Interviewer: How can one binder satisfy a site that mixes greasy side chains, charges and exposed backbone? That is the problem posed by this class I SAM-dependent methyltransferase from Actinomycetes.

The target is: MGDHRSVEDLHAPPALNHPPASFELIMLFAVLTCVPSDTAQRELTAELHRLLAPGGVLYVSDLMLQTDDHHKDRYHRSPAGTPYGVFTTTDGAVCRHHDREHLRGLLADFDLTAERRLEVPTMNGSRATAVQLLAHRR

The starting nanobody is: QVKLEESGGGLVQAGGSLRLSCAASGRTGSIFEMGWFRQTPGKERELVAAIDVPDGDTHYADSVKGRFTISRDNAKSTVYLQMNSLKPEDTAVYYCAAQTLIGFSEYWGPGTQVTVSS

This is the structural model for those sequences.
Amino acid sequence: MGDHRSVEDLHAPPALNHPPASFELIMLFAVLTCVPSDTAQRELTAELHRLLAPGGVLYVSDLMLQTDDHHKDRYHRSPAGTPYGVFTTTDGAVCRHHDREHLRGLLADFDLTAERRLEVPTMNGSRATAVQLLAHRR
Amino acid sequence: QVKLEESGGGLVQAGGSLRLSCAASGRTGSIFEMGWFRQTPGKERELVAAIDVPDGDTHYADSVKGRFTISRDNAKSTVYLQMNSLKPEDTAVYYCAAQTLIGFSEYWGPGTQVTVSS
Repeated sequence: MGDHRSVEDLHAPPALNHPPASFELIMLFAVLTCVPSDTAQRELTAELHRLLAPGGVLYVSDLMLQTDDHHKDRYHRSPAGTPYGVFTTTDGAVCRHHDREHLRGLLADFDLTAERRLEVPTMNGSRATAVQLLAHRR
Repeated sequence: QVKLEESGGGLVQAGGSLRLSCAASGRTGSIFEMGWFRQTPGKERELVAAIDVPDGDTHYADSVKGRFTISRDNAKSTVYLQMNSLKPEDTAVYYCAAQTLIGFSEYWGPGTQVTVSS
């Protein structure tokens, strides 16, 4: 995964051909928002766990649930039965923003050793809530 | 680090169309926002359009709304600006910009000239 092109592989399948413990570091930058399915996310994190060496690091950086009215409206428009935070982009892609509880649950098999919540300015003068997580494979 | 390269600028008659492209290379997986700015001599750069990555939310300056469309490819390494119904007032150097989730750094392209003749 760290040697994988994370930018171009928003919905990349698990890397089944890599041996266990192949990587010391895997970076997930803006990946989880492009994997809205709970099942697909669990499959991804299980594969990341297999690929990391013991004590290896998973570094996550992504956007969280936003609290502004525009995003809340988008989340409420999601189809019934989908988790809160799922939304459809103008291009028709399905994305998901996550809260802290979800991310902690998704990474339950890791030691979450650092968490940083950030408010960052956007190009249009608004602010976005982001998170950075460091998680170690046990 | 991220490197940005614009293309598609040029000379066009008023009422015409141009499509700008911005190719990102390097550590592009960390990009969470890309956009287009423009600058005329003696003025500050102004936002034209921005797109959030990966969620695809877009924002436009009032002066281009309805005429310009920002979009990206599925790989999220290239962003486009479709410029329709061009006016002489749209004449400027157009710059691509990206903001990353690592350190929240901003990266800029060298710019491409768009000239709209009356």

Designer: Every structure and outcome here is a computational prediction about the interface, not a measurement. Numbering runs sequentially along each chain, without an antibody scheme, and substitutions are always in the binder.

Interviewer: Take D to E at position 55, in CDR2. The aspartate only grazes target H71, R74, F87 and T89.

Designer: That is expected to enhance affinity, and it becomes the current lead. E55 packs against target F87 and H97, hydrogen-bonds to H97 and makes a backbone hydrogen bond with R74. The extra methylene probably supplies the reach.

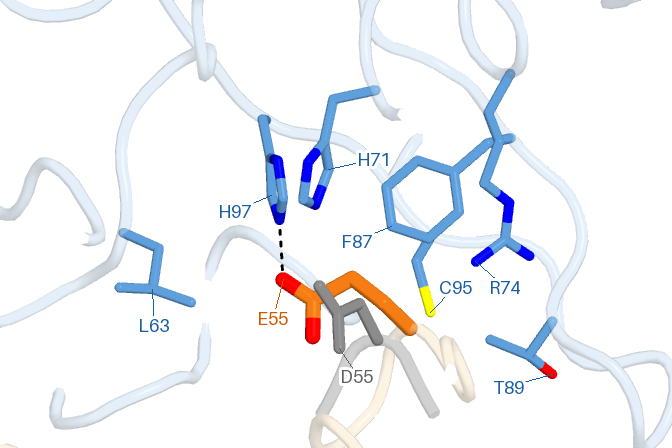
D to E at position 55, with the old side chain gray, the new one orange, and target residues including R74, F87 and H97 blue. Each close-up shows one of several predicted models, with close polar atoms joined by dashes; the text follows the consensus of the predictions, so the two can differ.

Interviewer: What about H to L at position 59? The histidine rests against target N124.

Designer: Predicted affinity falls, so H59 stays. The variant cannot be placed reliably on the target. Perhaps a polar ring suits that asparagine better than leucine does.

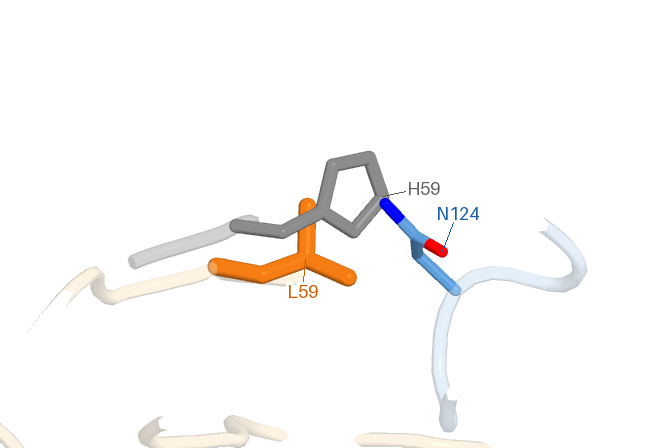
H to L at position 59, beside target N124.

Interviewer: Now combine G to T at position 29, G to S at 56, D to I at 57 and F to Y at 104. G29 skims target F29 and A30, and G56 skims target R74 and T90. D57 hydrogen-bonds to target H70 and forms a salt bridge with R74, while F104 sits against target L118, V120, A130 and Q132.

Designer: The set is expected to reduce affinity and is dropped. No dependable binding arrangement emerges. Losing the charge pair or burying a hydroxyl could each be costly, but the effects cannot be separated.

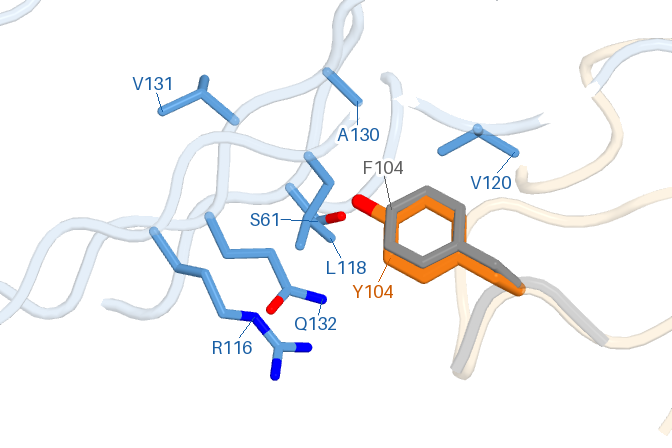
F to Y at position 104, near target L118, V120, A130 and Q132.

Interviewer: And G to D at position 29, where glycine brushes target F29 and A30?

Designer: Expected affinity is essentially unchanged, so the current lead stands. Aspartate makes the same faint contacts, suggesting a peripheral position.

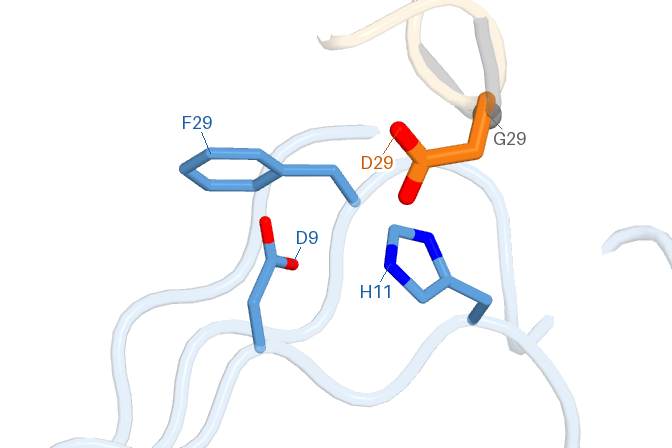
G to D at position 29, with target D9, H11 and F29.

Interviewer: How does P to I at position 54 fare? This CDR2 proline packs against target T33 and C95.

Designer: It is expected to enhance affinity and is carried forward. I54 only grazes target A30, T33 and T89, but neighbouring E55 trades its backbone bond with target R74 for a salt bridge and gains backbone bonds with target T90. Some contacts elsewhere disappear. Removing proline may let the loop settle differently.

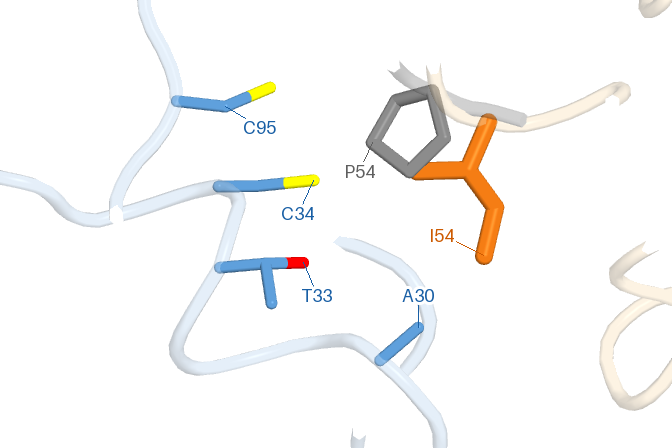
P to I at position 54, with target A30, T33, C34 and C95.

Interviewer: Consider E to I at position 55, G to A at 56, D to I at 57 and G to D at 103. E55 engages target H71, R74, F87, T90 and H97, and G56 has a backbone bond with target T90. D57 bonds to target H70 and R74, and G103 hardly reaches target Q132.

Designer: A large reduction in affinity is expected, and none is kept. I55 lies against target H71 and F87, A56 against target T90, and I57 against target H70. Their hydrogen bonds and salt bridges are gone, and packing alone apparently cannot satisfy this polar patch.

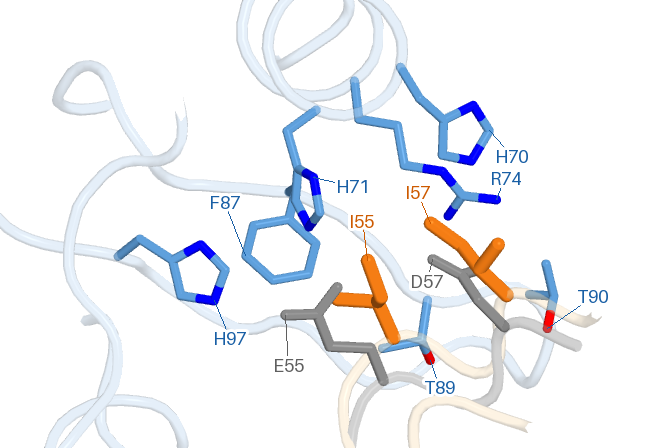
E to I at position 55 and D to I at 57, near target H70, H71, R74 and F87.

Interviewer: G to D at position 29 returns on the current lead, where glycine lightly touches target H11 and F29. What happens?

Designer: Predicted affinity holds about level, and glycine stays. D29 meets target H11 but approaches the like charge of target D9, so gain and penalty may cancel.

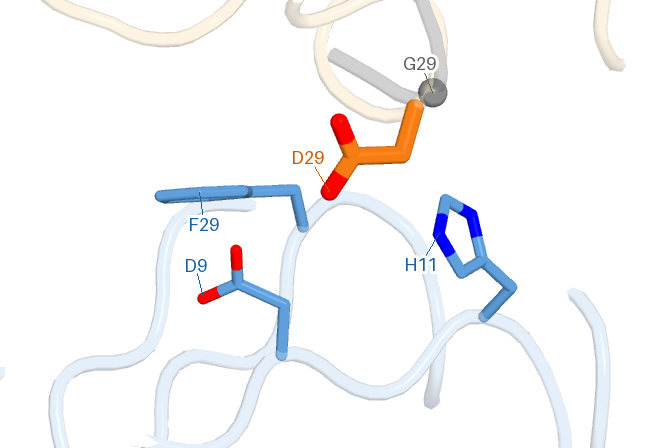
G to D at position 29, near target D9, H11 and F29.

Interviewer: Next come S to Y at position 30, D to Y at 57, H to T at 59 and L to A at 101. S30 brushes target F29, D57 bonds to target H70 and R74, and H59 meets target N124. L101 nestles against target F29, A30 and S61, with a backbone bond to S61.

Designer: Together they are expected to reduce affinity sharply, and are discarded. The binder's placement becomes uncertain. Trimming leucine may leave a hollow in CDR3's contact, though any of these substitutions could contribute.

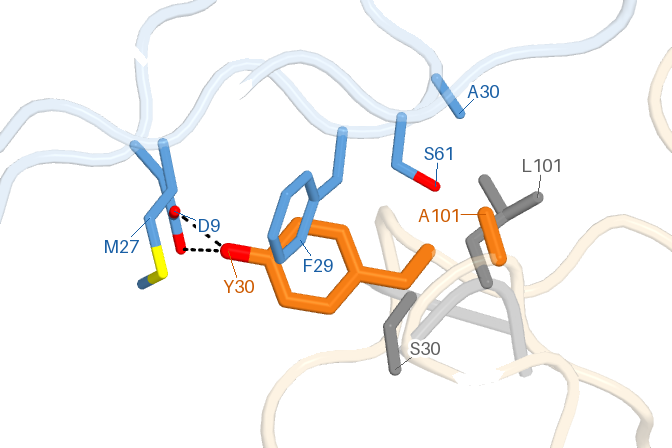
L to A at position 101 and S to Y at 30, with target F29, A30 and S61.

Interviewer: What of D to S at position 57 alone, given the aspartate's hydrogen bond to target H70 and salt bridge with R74?

Designer: Affinity is expected to drop, so D57 remains. Serine hydrogen-bonds to target R74, while binder E55 loses its backbone bonds with target T90. A neutral hydroxyl seems an incomplete replacement for the carboxylate.

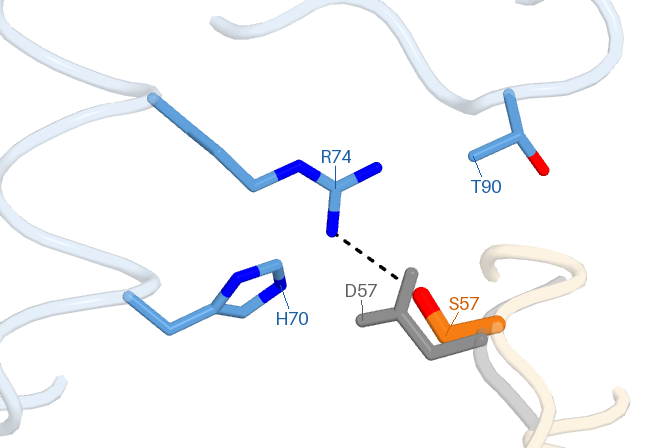
D to S at position 57, with target H70, R74 and T90.

Interviewer: And S to Y at position 30 by itself? That CDR1 serine just reaches target F29.

Designer: It is expected to reduce affinity and is left behind. Tyrosine does pack against target F29, so the contacts do not explain the loss.

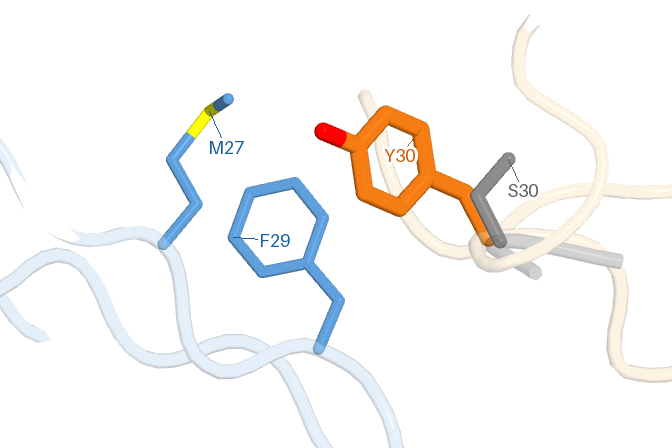
S to Y at position 30, beside target M27 and F29.

Interviewer: Another trial joins I to P at position 31, E to D at 55, Q to E at 99 and I to L at 102. I31 has no stable contact, and E55 holds its network around target R74 and H97. Q99 hydrogen-bonds to the backbone of target P121, and I102 leans on target F29.

Designer: Predicted affinity falls steeply, leaving the current lead in place. P31 stays unengaged, and L102 adds target Y59. D55 keeps target R74 and F87 but loses the bonds to H71, T90 and H97, and E99 loses the bond to target P121. Shorter reach at 55 and a missing donor at 99 are plausible causes.

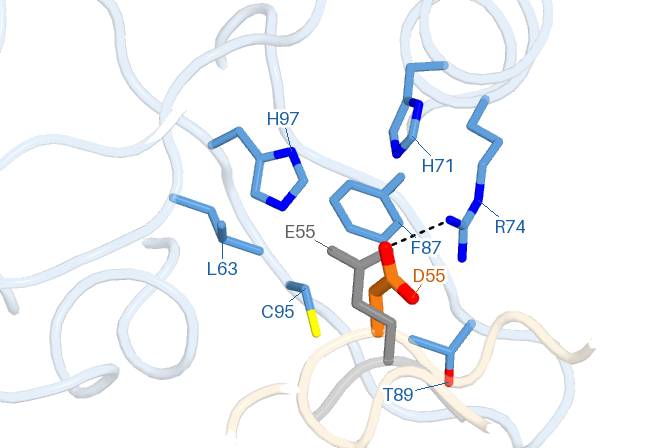
E to D at position 55, with target H71, R74, F87 and H97.

Interviewer: What follows from E to S at position 33? This CDR1 glutamate lies along target T122 and M123 and hydrogen-bonds to the M123 backbone.

Designer: Reduced affinity is expected, and E33 is retained. Serine scarcely reaches target M123, and binder A50 loses that residue too. Binder Q99 picks it up, apparently without making up for the shorter side chain.

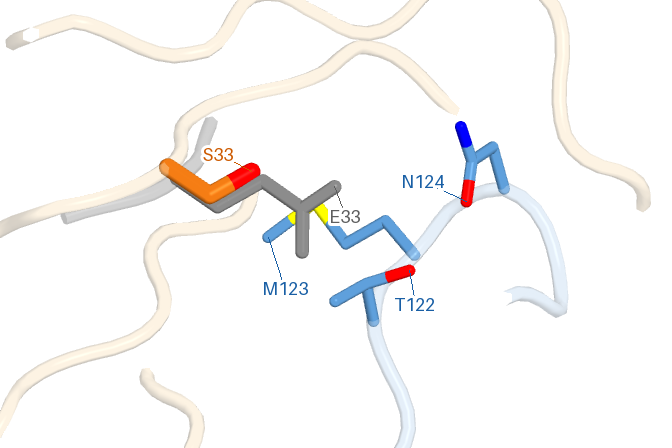
E to S at position 33, with target T122, M123 and N124.

Interviewer: And next door, F to T at position 32, whose ring only skims target V120?

Designer: This is expected to reduce affinity, so F32 stays. Threonine finds no lasting contact, and binder F104 shifts from target A130 and Q132 toward P121. The ring at 32 may help position CDR3.

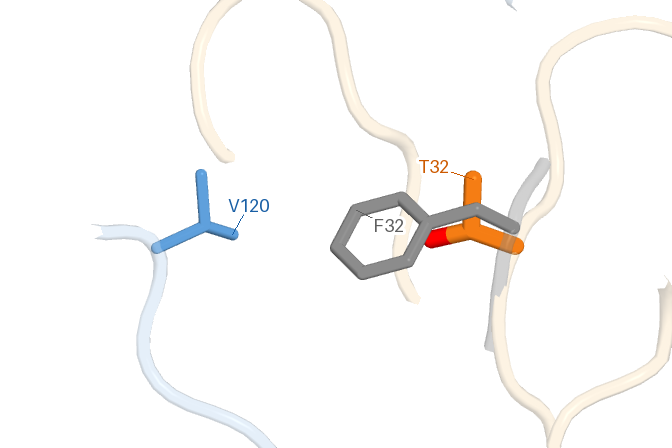
F to T at position 32, near target V120.

Interviewer: Take G to L at position 35, E to Y at 55, L to I at 101 and I to E at 102. G35 grazes target M123, E55 has its polar network, L101 contacts target F29, A30 and S61, and I102 meets target F29.

Designer: The prediction is reduced affinity, and the set is dropped. L35 reaches target M123 and N124, Y55 packs broadly around target F87 and H97, I101 adds target D62, and E102 gains a backbone bond with target Q132. However, position 55 loses its salt bridge and binder E33 leaves target T122 and M123 for N124. Those losses may outweigh the added packing.

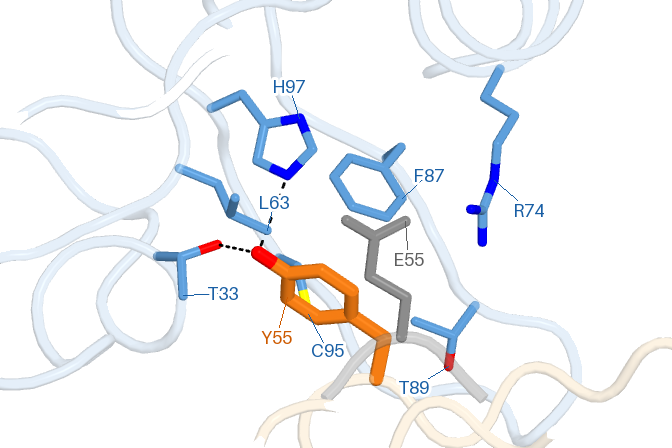
E to Y at position 55, with target T33, R74, F87, T89 and H97.

Interviewer: How about G to D at position 29, G to Y at 56, Q to K at 99 and I to L at 102? G29 brushes target H11 and F29, G56 bonds to target T90, Q99 bonds to target P121, and I102 touches target F29.

Designer: The combination is expected to enhance affinity, and all four enter the current lead. Y56 packs against target D91, K99 preserves the bond to the target P121 backbone, and L102 spans target F29 and Y59. D29 touches target D9 despite their like charges. Added packing with a preserved donor may explain the gain, but no single substitution can take the credit.

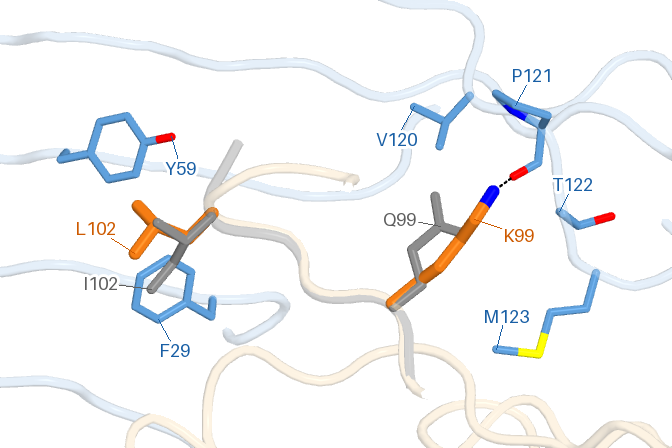
Q to K at position 99 and I to L at 102, with target F29, Y59, P121 and M123.

Interviewer: Then come D to G at position 29, E to A at 55, Y to K at 56 and A to F at 97. D29 touches target D9, E55 engages target H71, R74, F87, T90 and H97, Y56 meets target D91, and A97 grazes target M123.

Designer: These are expected to reduce affinity greatly, and none is adopted. No trustworthy model of the complex results. Stripping away the glutamate or crowding target M123 might be responsible.

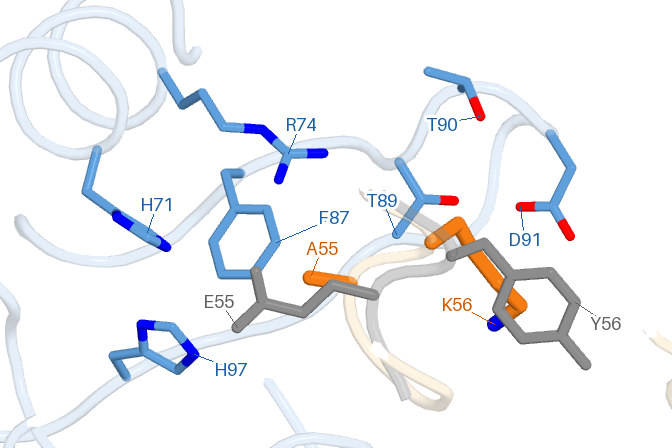
E to A at position 55 and Y to K at 56, near target R74, F87, D91 and H97.

Interviewer: What about E to R at position 33, where glutamate contacts target T122 and bonds to the backbone of M123?

Designer: Expected affinity drops sharply, so glutamate stays. The variant has no reliable placement. Since serine also fares worse, this spot probably favors glutamate's particular length and charge.

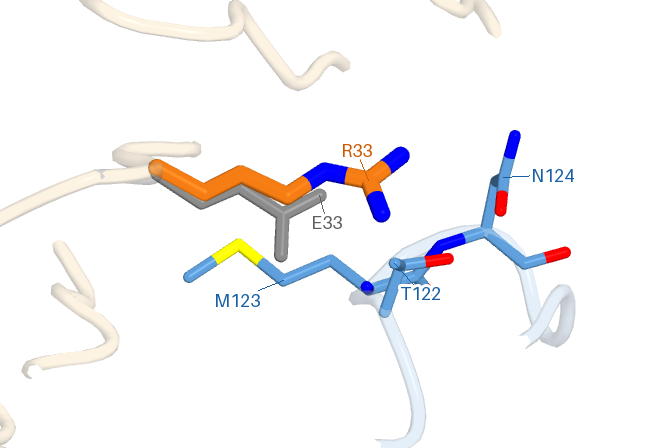
E to R at position 33, with the variant overlaid on the earlier design's pose beside target T122, M123 and N124.

Interviewer: And D to M at position 52? This CDR2 aspartate has no consistent target contact.

Designer: That is expected to enhance affinity, giving a new current lead. M52 packs against target T122. Binder E55 gains packing with target H97 and a backbone bond with R74, while giving up its salt bridge and its bonds to target H71 and T90. A flexible nonpolar chain likely fills space that aspartate leaves unused.

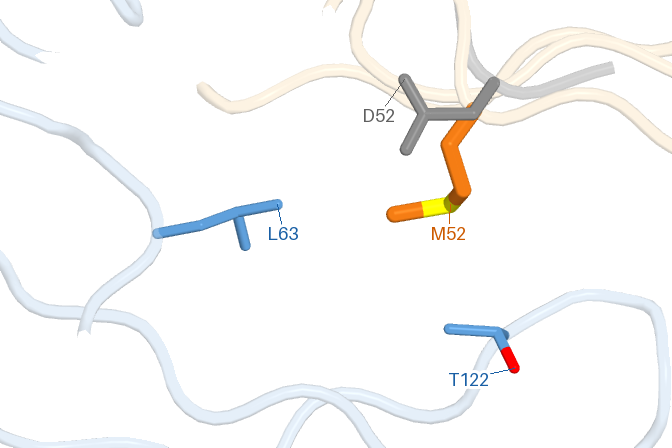
D to M at position 52, with target L63 and T122.

Interviewer: Which design comes out best overall?

Designer: That one, carrying D29, M52, I54, E55, Y56, K99 and L102. Its interface is confidently modelled, and its predicted affinity is far above that of the starting nanobody.

Its sequence is: QVKLEESGGGLVQAGGSLRLSCAASGRTDSIFEMGWFRQTPGKERELVAAIMVIEYDTHYADSVKGRFTISRDNAKSTVYLQMNSLKPEDTAVYYCAAKTLLGFSEYWGPGTQVTVSS

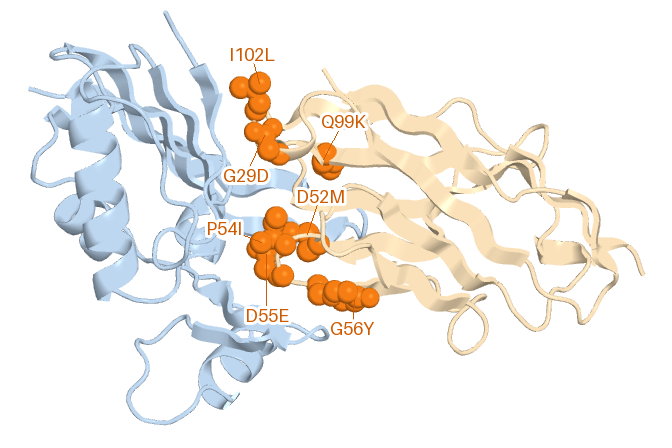
The whole final complex, with the target pale blue, the binder pale orange, and side chains that differ from the start as orange spheres.

Interviewer: So what does this target want from a binder?

Designer: The predictions favor acidic residues in CDR2, with E55 reaching target F87 and H97, and D57 bonding to target H70. Isoleucine is preferred to proline at binder position 54. Around target T122, M123 and N124, they favor binder E33 for its hydrogen bond to the backbone, H59 beside the asparagine, and nonpolar support from F37, L47, A50 and M52.

In CDR3, they favor a hydrogen-bond donor at 99 and hydrophobic residues beyond it: L101 and L102 against target F29, and F104 against target L118, V120 and A130. Binder Y56, K99 and L102 are supported only as part of a group, and D29 alone looks neutral.

They argue against removing the binder's acids at 33, 55 or 57, putting tyrosine at 30 or leucine at 59, and shrinking F32, even though it hardly touches the target.